Minibinder design against a bacterial enoyl-CoA hydratase

Target enoyl-CoA hydratase: MSFINTQNSNGVLTITIDRLAQKNALSLEMYKDLTSALMMAEKDDTIKVAVIKGDTTCFTAGNDLNDFLKGGSLTEAHPTVIFLRALVSFSKPLIASVAGPAIGIGTTLLMHCDLVYSADNAVFQLPFSKLGLCPEAASSAILPKLTGRVKAFELLVLGNKFNADDALQFGLVNDVVSPEELNEKVESVALQIAQLPTLSVRASKGLIIDSQKESINEVISHELKYFEQLLGSDECKAIIAGFFKR

Starting minibinder: YTDEQLLQNAFVLVLLGMDELPAVKAASEGLSDEEVRRRLAVVARRYVDHYNPDFSEADKADIVDRMVAVYVPR

Predicted complex (target, then binder):
Amino acid sequence: MSFINTQNSNGVLTITIDRLAQKNALSLEMYKDLTSALMMAEKDDTIKVAVIKGDTTCFTAGNDLNDFLKGGSLTEAHPTVIFLRALVSFSKPLIASVAGPAIGIGTTLLMHCDLVYSADNAVFQLPFSKLGLCPEAASSAILPKLTGRVKAFELLVLGNKFNADDALQFGLVNDVVSPEELNEKVESVALQIAQLPTLSVRASKGLIIDSQKESINEVISHELKYFEQLLGSDECKAIIAGFFKR
Amino acid sequence: YTDEQLLQNAFVLVLLGMDELPAVKAASEGLSDEEVRRRLAVVARRYVDHYNPDFSEADKADIVDRMVAVYVPR
């Protein structure tokens, strides 16, 4: 049973996260499937734009931590690391459609999307320090550029929740709509992109992101070294064990 | 739902309630474990009802118990 579903229609590849009982928590297998979807979209000339979404109630609650730990060291072979590299490298337009919880990677992956639309029921949170961990996906470099240093510290270290209107104010999302309108809004925007001249769109995205790719990848590598050290710490292990008592 | 599904669901709701649930625990200092569990369960149930509206009463109660166990172990 795959928790990542893809549908290719009218030049739009729609990638749906569907593990709703666990609030779309991302397993290592789901990371492999997300990576495969991005790689397929990159190679298939009929795909002009990709959309990543959950349903109207949930985007993703972040990593399935028990499953994440099964991947071993955070090397370039780790499925989550492979996904992060693929996300940074993706050369076609990527749109996120966000409703409900967007926690951890559910928020930080949005920083690598070209357009983000949110329902007004969305809840964003970066609870890294509360879990004994640290920022991921280059959020330590990107978020301060969006919000300024003091707000970034509040969100990344205190881990305070923020809503869709906050996300709009920070420049993390393009627009906020009702959960019922979200799918239609995102589909409309995706079709507009798919109708634009392909070479112009690819060149334009490259101009926006290419000058920063190397530094973004280096930030990710730096974060992963700390993340791995913290995962191995007694403090982090105790916190995680407390959350997963049976 | 399976044990693993309910456990992961409870973990997500604890994260979403981390500004409220610890405060309830702190305000309950000096009370019996039974009373602390009861107070936490009231708050936890609000999160479960909000995020899992279509879950059965048995599954909702199980998730509440798991959320409470983070703060007052069984």

All structures and effects on binding described here came from computational prediction, not from experiments.

The first mutant was Y1E+N9A+L16Q. In the starting binder, Tyr1 lay against target Ala21, and Asn9 hydrogen-bonded to that residue's backbone. Leu16 touched target Ile103 and made a backbone hydrogen bond with Lys161. Predicted affinity decreased sharply, and the starting design remained the template. The mutant could not be placed reliably on the target. Lost hydrophobic surface or the missing Asn9 side chain may have been responsible, but the edits could not be separated.

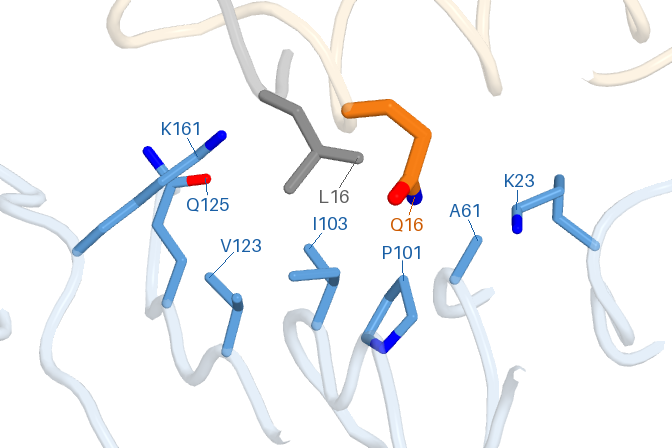
L16Q near target Ile103, Val123 and Lys161, with the old side chain in gray, the new one in orange and target residues in blue. In every panel, a dashed line is a polar contact in that particular model; the text counts only contacts that most of the models share.

V14Y+L15K+D19Q altered the later part of the binder's first helix. Val14 had rested on target Phe243, Leu15 on Pro127 and Leu131, and Asp19 had formed a salt bridge with Lys161. The combination was expected to hurt badly and was dropped. No dependable binding pose emerged. Placing a charged lysine on a nonpolar patch was a plausible cause, though the bulkier tyrosine and the loss of the acid could also have contributed.

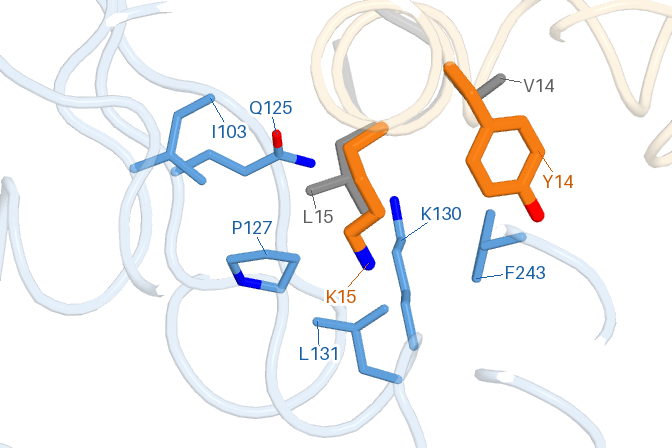
L15K and V14Y, laid onto the template's pose, near target Pro127, Leu131 and Phe243.

M18W replaced a binder methionine that touched target Lys130. This edit was expected to enhance affinity, and the mutant became the template. Trp18 kept the Lys130 contact and also reached target Pro127 and Gly159, suggesting that the broad indole ring covered surface that methionine had left open. Elsewhere, target Arg246 lost contact with binder Leu7 and gained it with Ala69, and the Asp19 salt bridge disappeared.

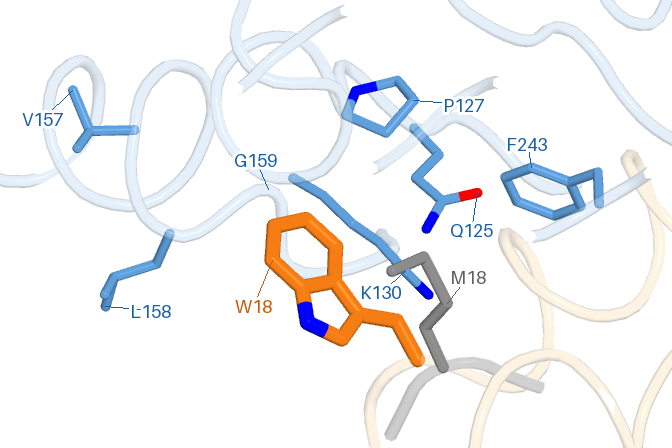
M18W with target Pro127, Lys130 and Gly159.

K25L+D62E+R66L mainly concerned the third helix. Binder Asp62 formed a salt bridge with target Arg246, while Arg66 lay against that same arginine, bringing like charges together. Lys25 had no persistent contact with the target. Predicted affinity increased, and these edits joined M18W in the template. Glu62 kept the salt bridge, Leu66 still leaned on Arg246, and Leu25 stayed out of the interface. Binder Arg74 gained a main-chain hydrogen bond with Arg246, Leu16 reached target Val123, and the Asp19 salt bridge returned. Relief of charge repulsion was a likely explanation, although R66L was not tested alone.

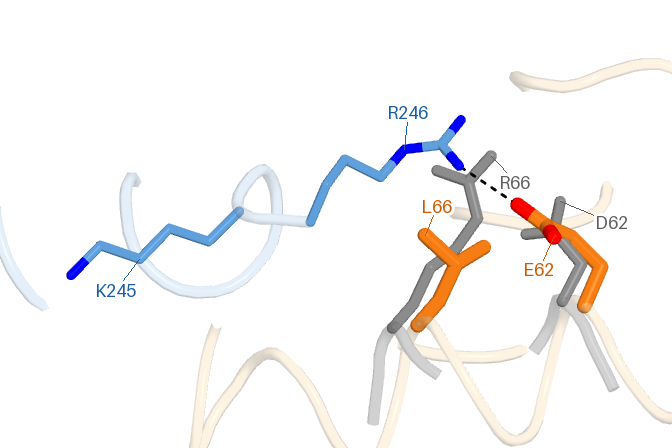
R66L and D62E beside target Lys245 and Arg246.

V14M lengthened the binder side chain resting on target Phe243. It was predicted to be harmful and was not kept. Met14 still touched Phe243, but binder Trp18, which also contacted that ring in the template, no longer did. The longer side chain may have interfered with this shared packing.

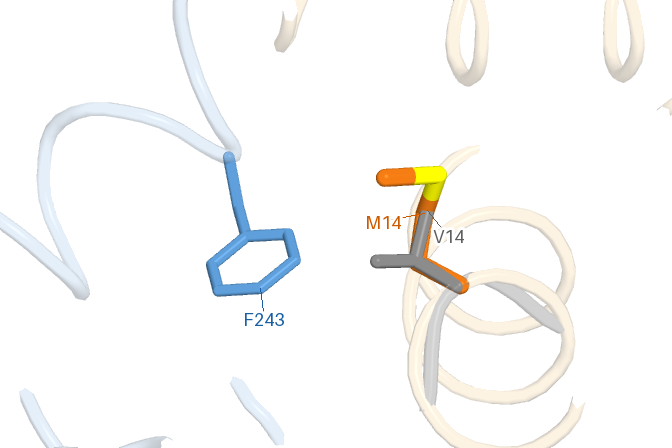
V14M next to target Phe243.

L7E+L15V+A69D changed three nonpolar binder residues. Leu7 had touched target Leu65 and Phe244, and Ala69 had touched Arg246. Leu15 had lain on Pro127 and Leu131, with a backbone hydrogen bond to Gln125. A large drop in affinity was predicted, so the template stood. The binder adopted a different pose, with Glu7 and Val15 making no lasting target contact and Asp69 meeting target Met39. A charge beside hydrophobic residues and a shorter side chain at position 15 could each have undermined the original arrangement.

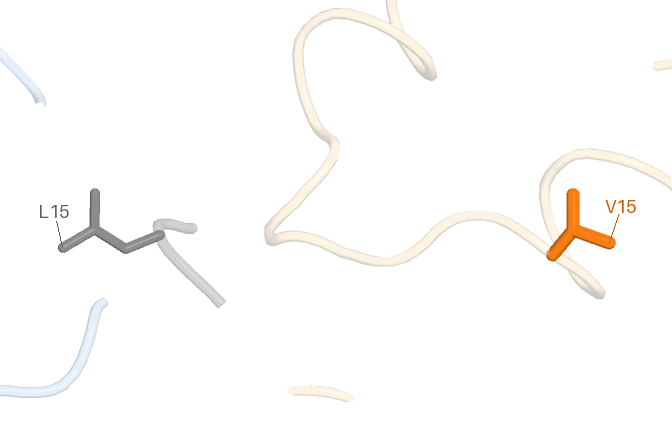
L15V with the template laid onto the mutant's pose and no target residue near enough to draw.

F11W enlarged the binder ring that sat among target Leu65, Phe68, Leu131 and Phe243. The edit was expected to reduce affinity greatly and was discarded. Trp11 retained the other contacts but lost Phe68. Nearer the binder's N-terminus, Glu4 lost its hydrogen bond to target Asn66, and Gln5 left Ala21. The pocket apparently fitted phenylalanine closely, and the larger ring may have nudged the helix out of place.

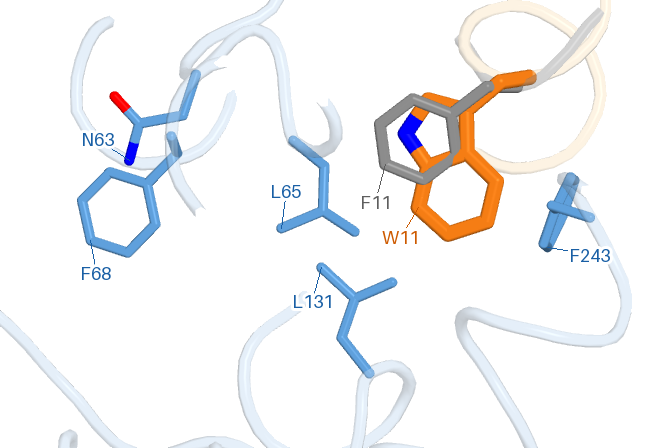
F11W among target Leu65, Phe68, Leu131 and Phe243.

F11R+E62L+R74M combined another edit in that hydrophobic pocket with edits to binder Glu62 and Arg74, which held target Arg246 through a salt bridge and a main-chain hydrogen bond, respectively. The set was predicted to be very harmful, and the template was unchanged. The pose shifted, and Arg11 lay against target Phe243 and Phe244, hydrogen-bonding to their backbone. Neither Leu62 nor Met74 stayed in contact with the target. The charged arginine probably could not fill the pocket as phenylalanine had, though losing the grip on Arg246 may also have mattered.

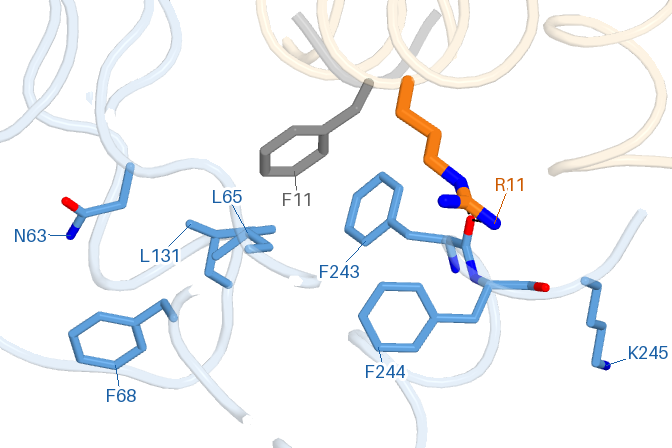
F11R with target Leu65, Phe68, Leu131, Phe243 and Phe244.

Q5N+Y51M+E62P placed one edit in each helix. Binder Gln5 had touched target Ala21 and Gln22, and Glu62 had paired with Arg246. Tyr51 had lain on Pro101 and made a backbone hydrogen bond with Lys23. Predicted affinity fell steeply, and none of the edits was retained. No trustworthy pose was found. Proline removed the acid and could have disrupted the third helix, but its effect could not be told apart from those of the other edits.

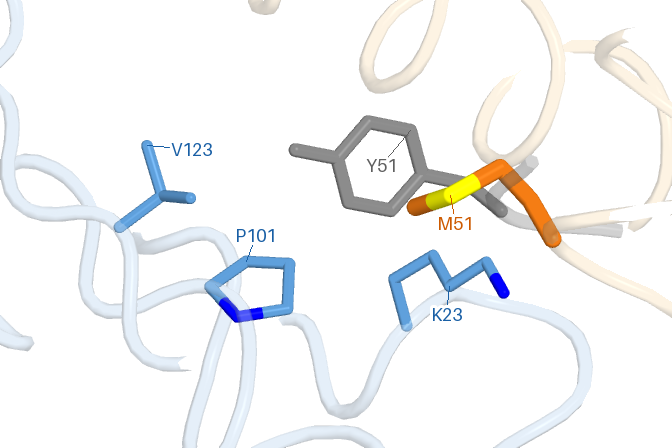
Y51M near target Lys23, Pro101 and Val123.

Y51Q tested the binder tyrosine on target Pro101 by itself. It was expected to hurt considerably and was rejected. Gln51 preserved the backbone hydrogen bond with Lys23 but no longer touched Pro101. Binder Asn9 also lost its hydrogen bond to Lys23, and Gln5 lost Ala21. Aromatic rings pack well against proline, and this pairing seemed to steady the neighboring contacts.

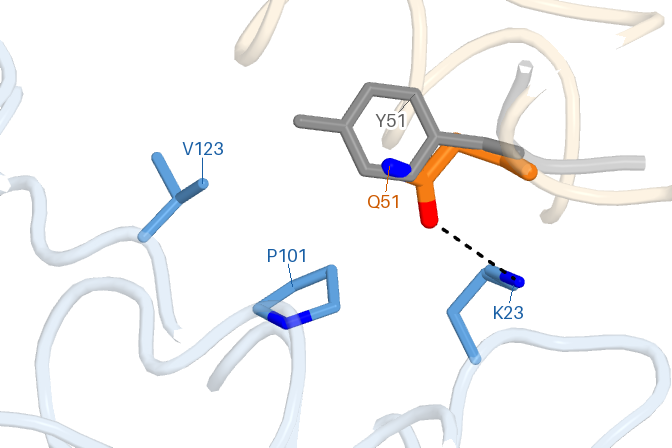
Y51Q near target Lys23, Pro101 and Val123.

L16H exchanged the binder leucine that lay on target Ile103 and Val123 and hydrogen-bonded through the backbone with Lys161. Predicted affinity decreased markedly, leaving the template in place. The complex could not be modelled with confidence. A polar ring probably suited this aliphatic patch poorly, which was consistent with the earlier mutant carrying glutamine here.

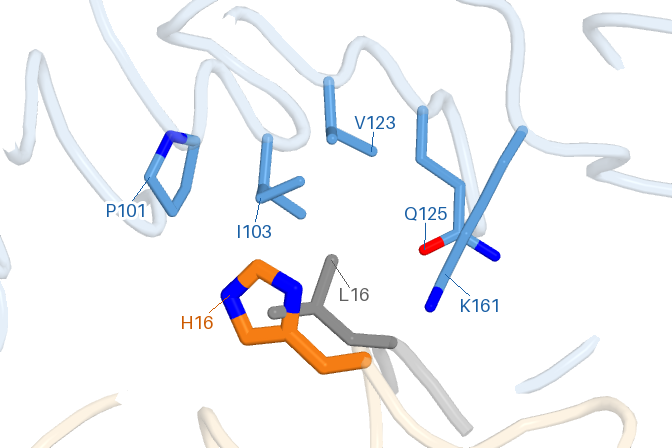
L16H with target Ile103, Val123 and Lys161.

The next mutant was Q8Y+V12Q+E62D. Binder Gln8 had touched target Gln22 and Ala25 and hydrogen-bonded to the Leu65 backbone. Val12 had sat against Lys23 and Ala61, and Glu62 had paired with Arg246. Together the edits were expected to reduce affinity severely, and they were set aside. The mutant had no reliable pose. Since Asp62 had formed the salt bridge in an earlier template, crowding by Tyr8 or the longer, polar Gln12 seemed the likelier cause.

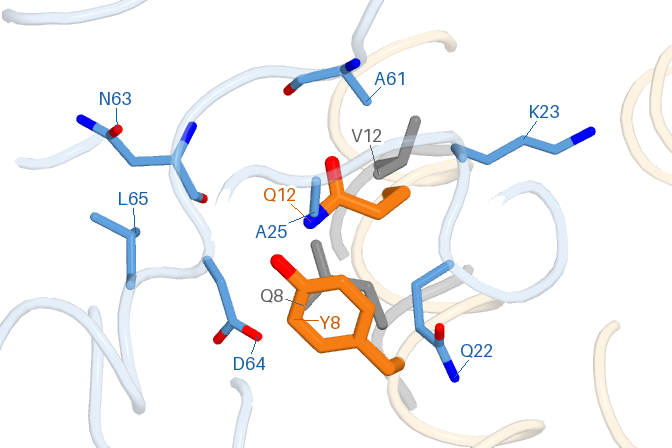
Q8Y and V12Q among target Gln22, Lys23, Ala25, Ala61 and Leu65.

Y47Q changed a second-helix binder residue that only grazed target Lys161. The edit was predicted to be harmful and was not carried forward. Gln47 had no regular target contact, and binder Trp18 lost Phe243. Its own contacts did little to explain the result; the tyrosine may have supported the binder's fold.

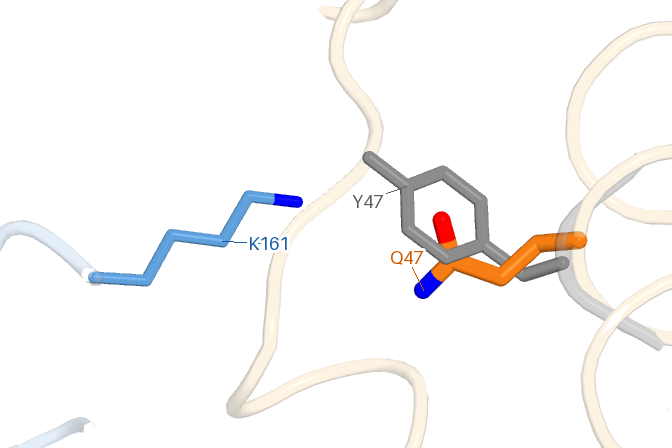
Y47Q near target Lys161.

Y1F+E4M+V14L returned to the first helix and the residue leading into it. Binder Tyr1 had touched target Ala21, and Val14 had touched Phe243. Glu4 had hydrogen-bonded to Asn66 while lying near the like-charged Asp64. This mutant was expected to reduce affinity and did not replace the template. Phe1 and Leu14 kept their predecessors' partners, and Met4 lay on target Asn66 and Phe244. However, binder Gln5 lost Ala21, Leu7 lost Leu65, and the Asp19 salt bridge broke. The lost Glu4 hydrogen bond or the extra bulk at position 14 may have outweighed any relief of repulsion.

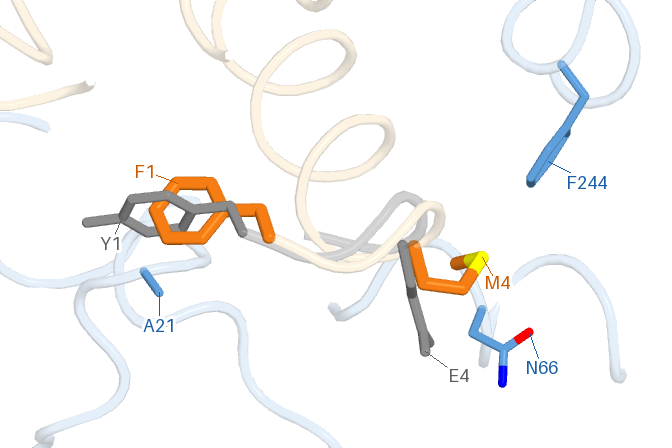
E4M and Y1F with target Ala21, Asn66 and Phe244.

L7Q put an amide in place of the binder leucine touching target Leu65 and Phe244. It was predicted to be harmless but no real improvement, so the template kept leucine. Gln7 held the same contacts and added a hydrogen bond to the backbone of target Phe243. That bond may have offset the reduced hydrophobicity.

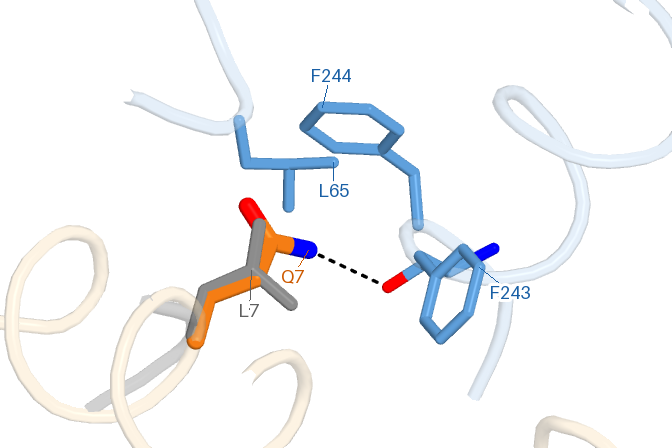
L7Q with target Leu65, Phe243 and Phe244.

The best design overall carried M18W+K25L+D62E+R66L. It was predicted to bind far better than the starting design, with a confidently modelled interface.

Final minibinder: YTDEQLLQNAFVLVLLGWDELPAVLAASEGLSDEEVRRRLAVVARRYVDHYNPDFSEADKAEIVDLMVAVYVPR

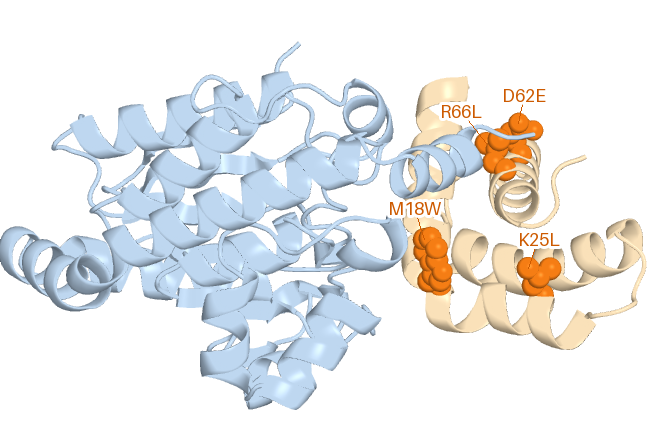
The final complex, with the target in pale blue, the binder in pale orange and side chains that differ from the start as orange spheres.

The predictions favored a closely fitted hydrophobic face on the binder's first helix. Phe11 filled the pocket formed by target Leu65, Phe68, Leu131 and Phe243, and Leu16 covered Ile103 and Val123. Small Val14 suited Phe243, while large Trp18 suited the surface around Lys130. Val12 and Leu15 were also best left alone, although they were only changed alongside other edits. On the second helix, the predictions favored tyrosine at position 51, against target Pro101, and at position 47. Around target Arg246, they favored an acid at binder position 62 and a neutral residue at 66, on evidence from combined edits. Position 7 accepted either leucine or glutamine. The changes to avoid were larger side chains at 11 and 14, polar or charged ones on the central hydrophobic patches, loss of the ring at 47 or 51, and probably positive charge beside Arg246.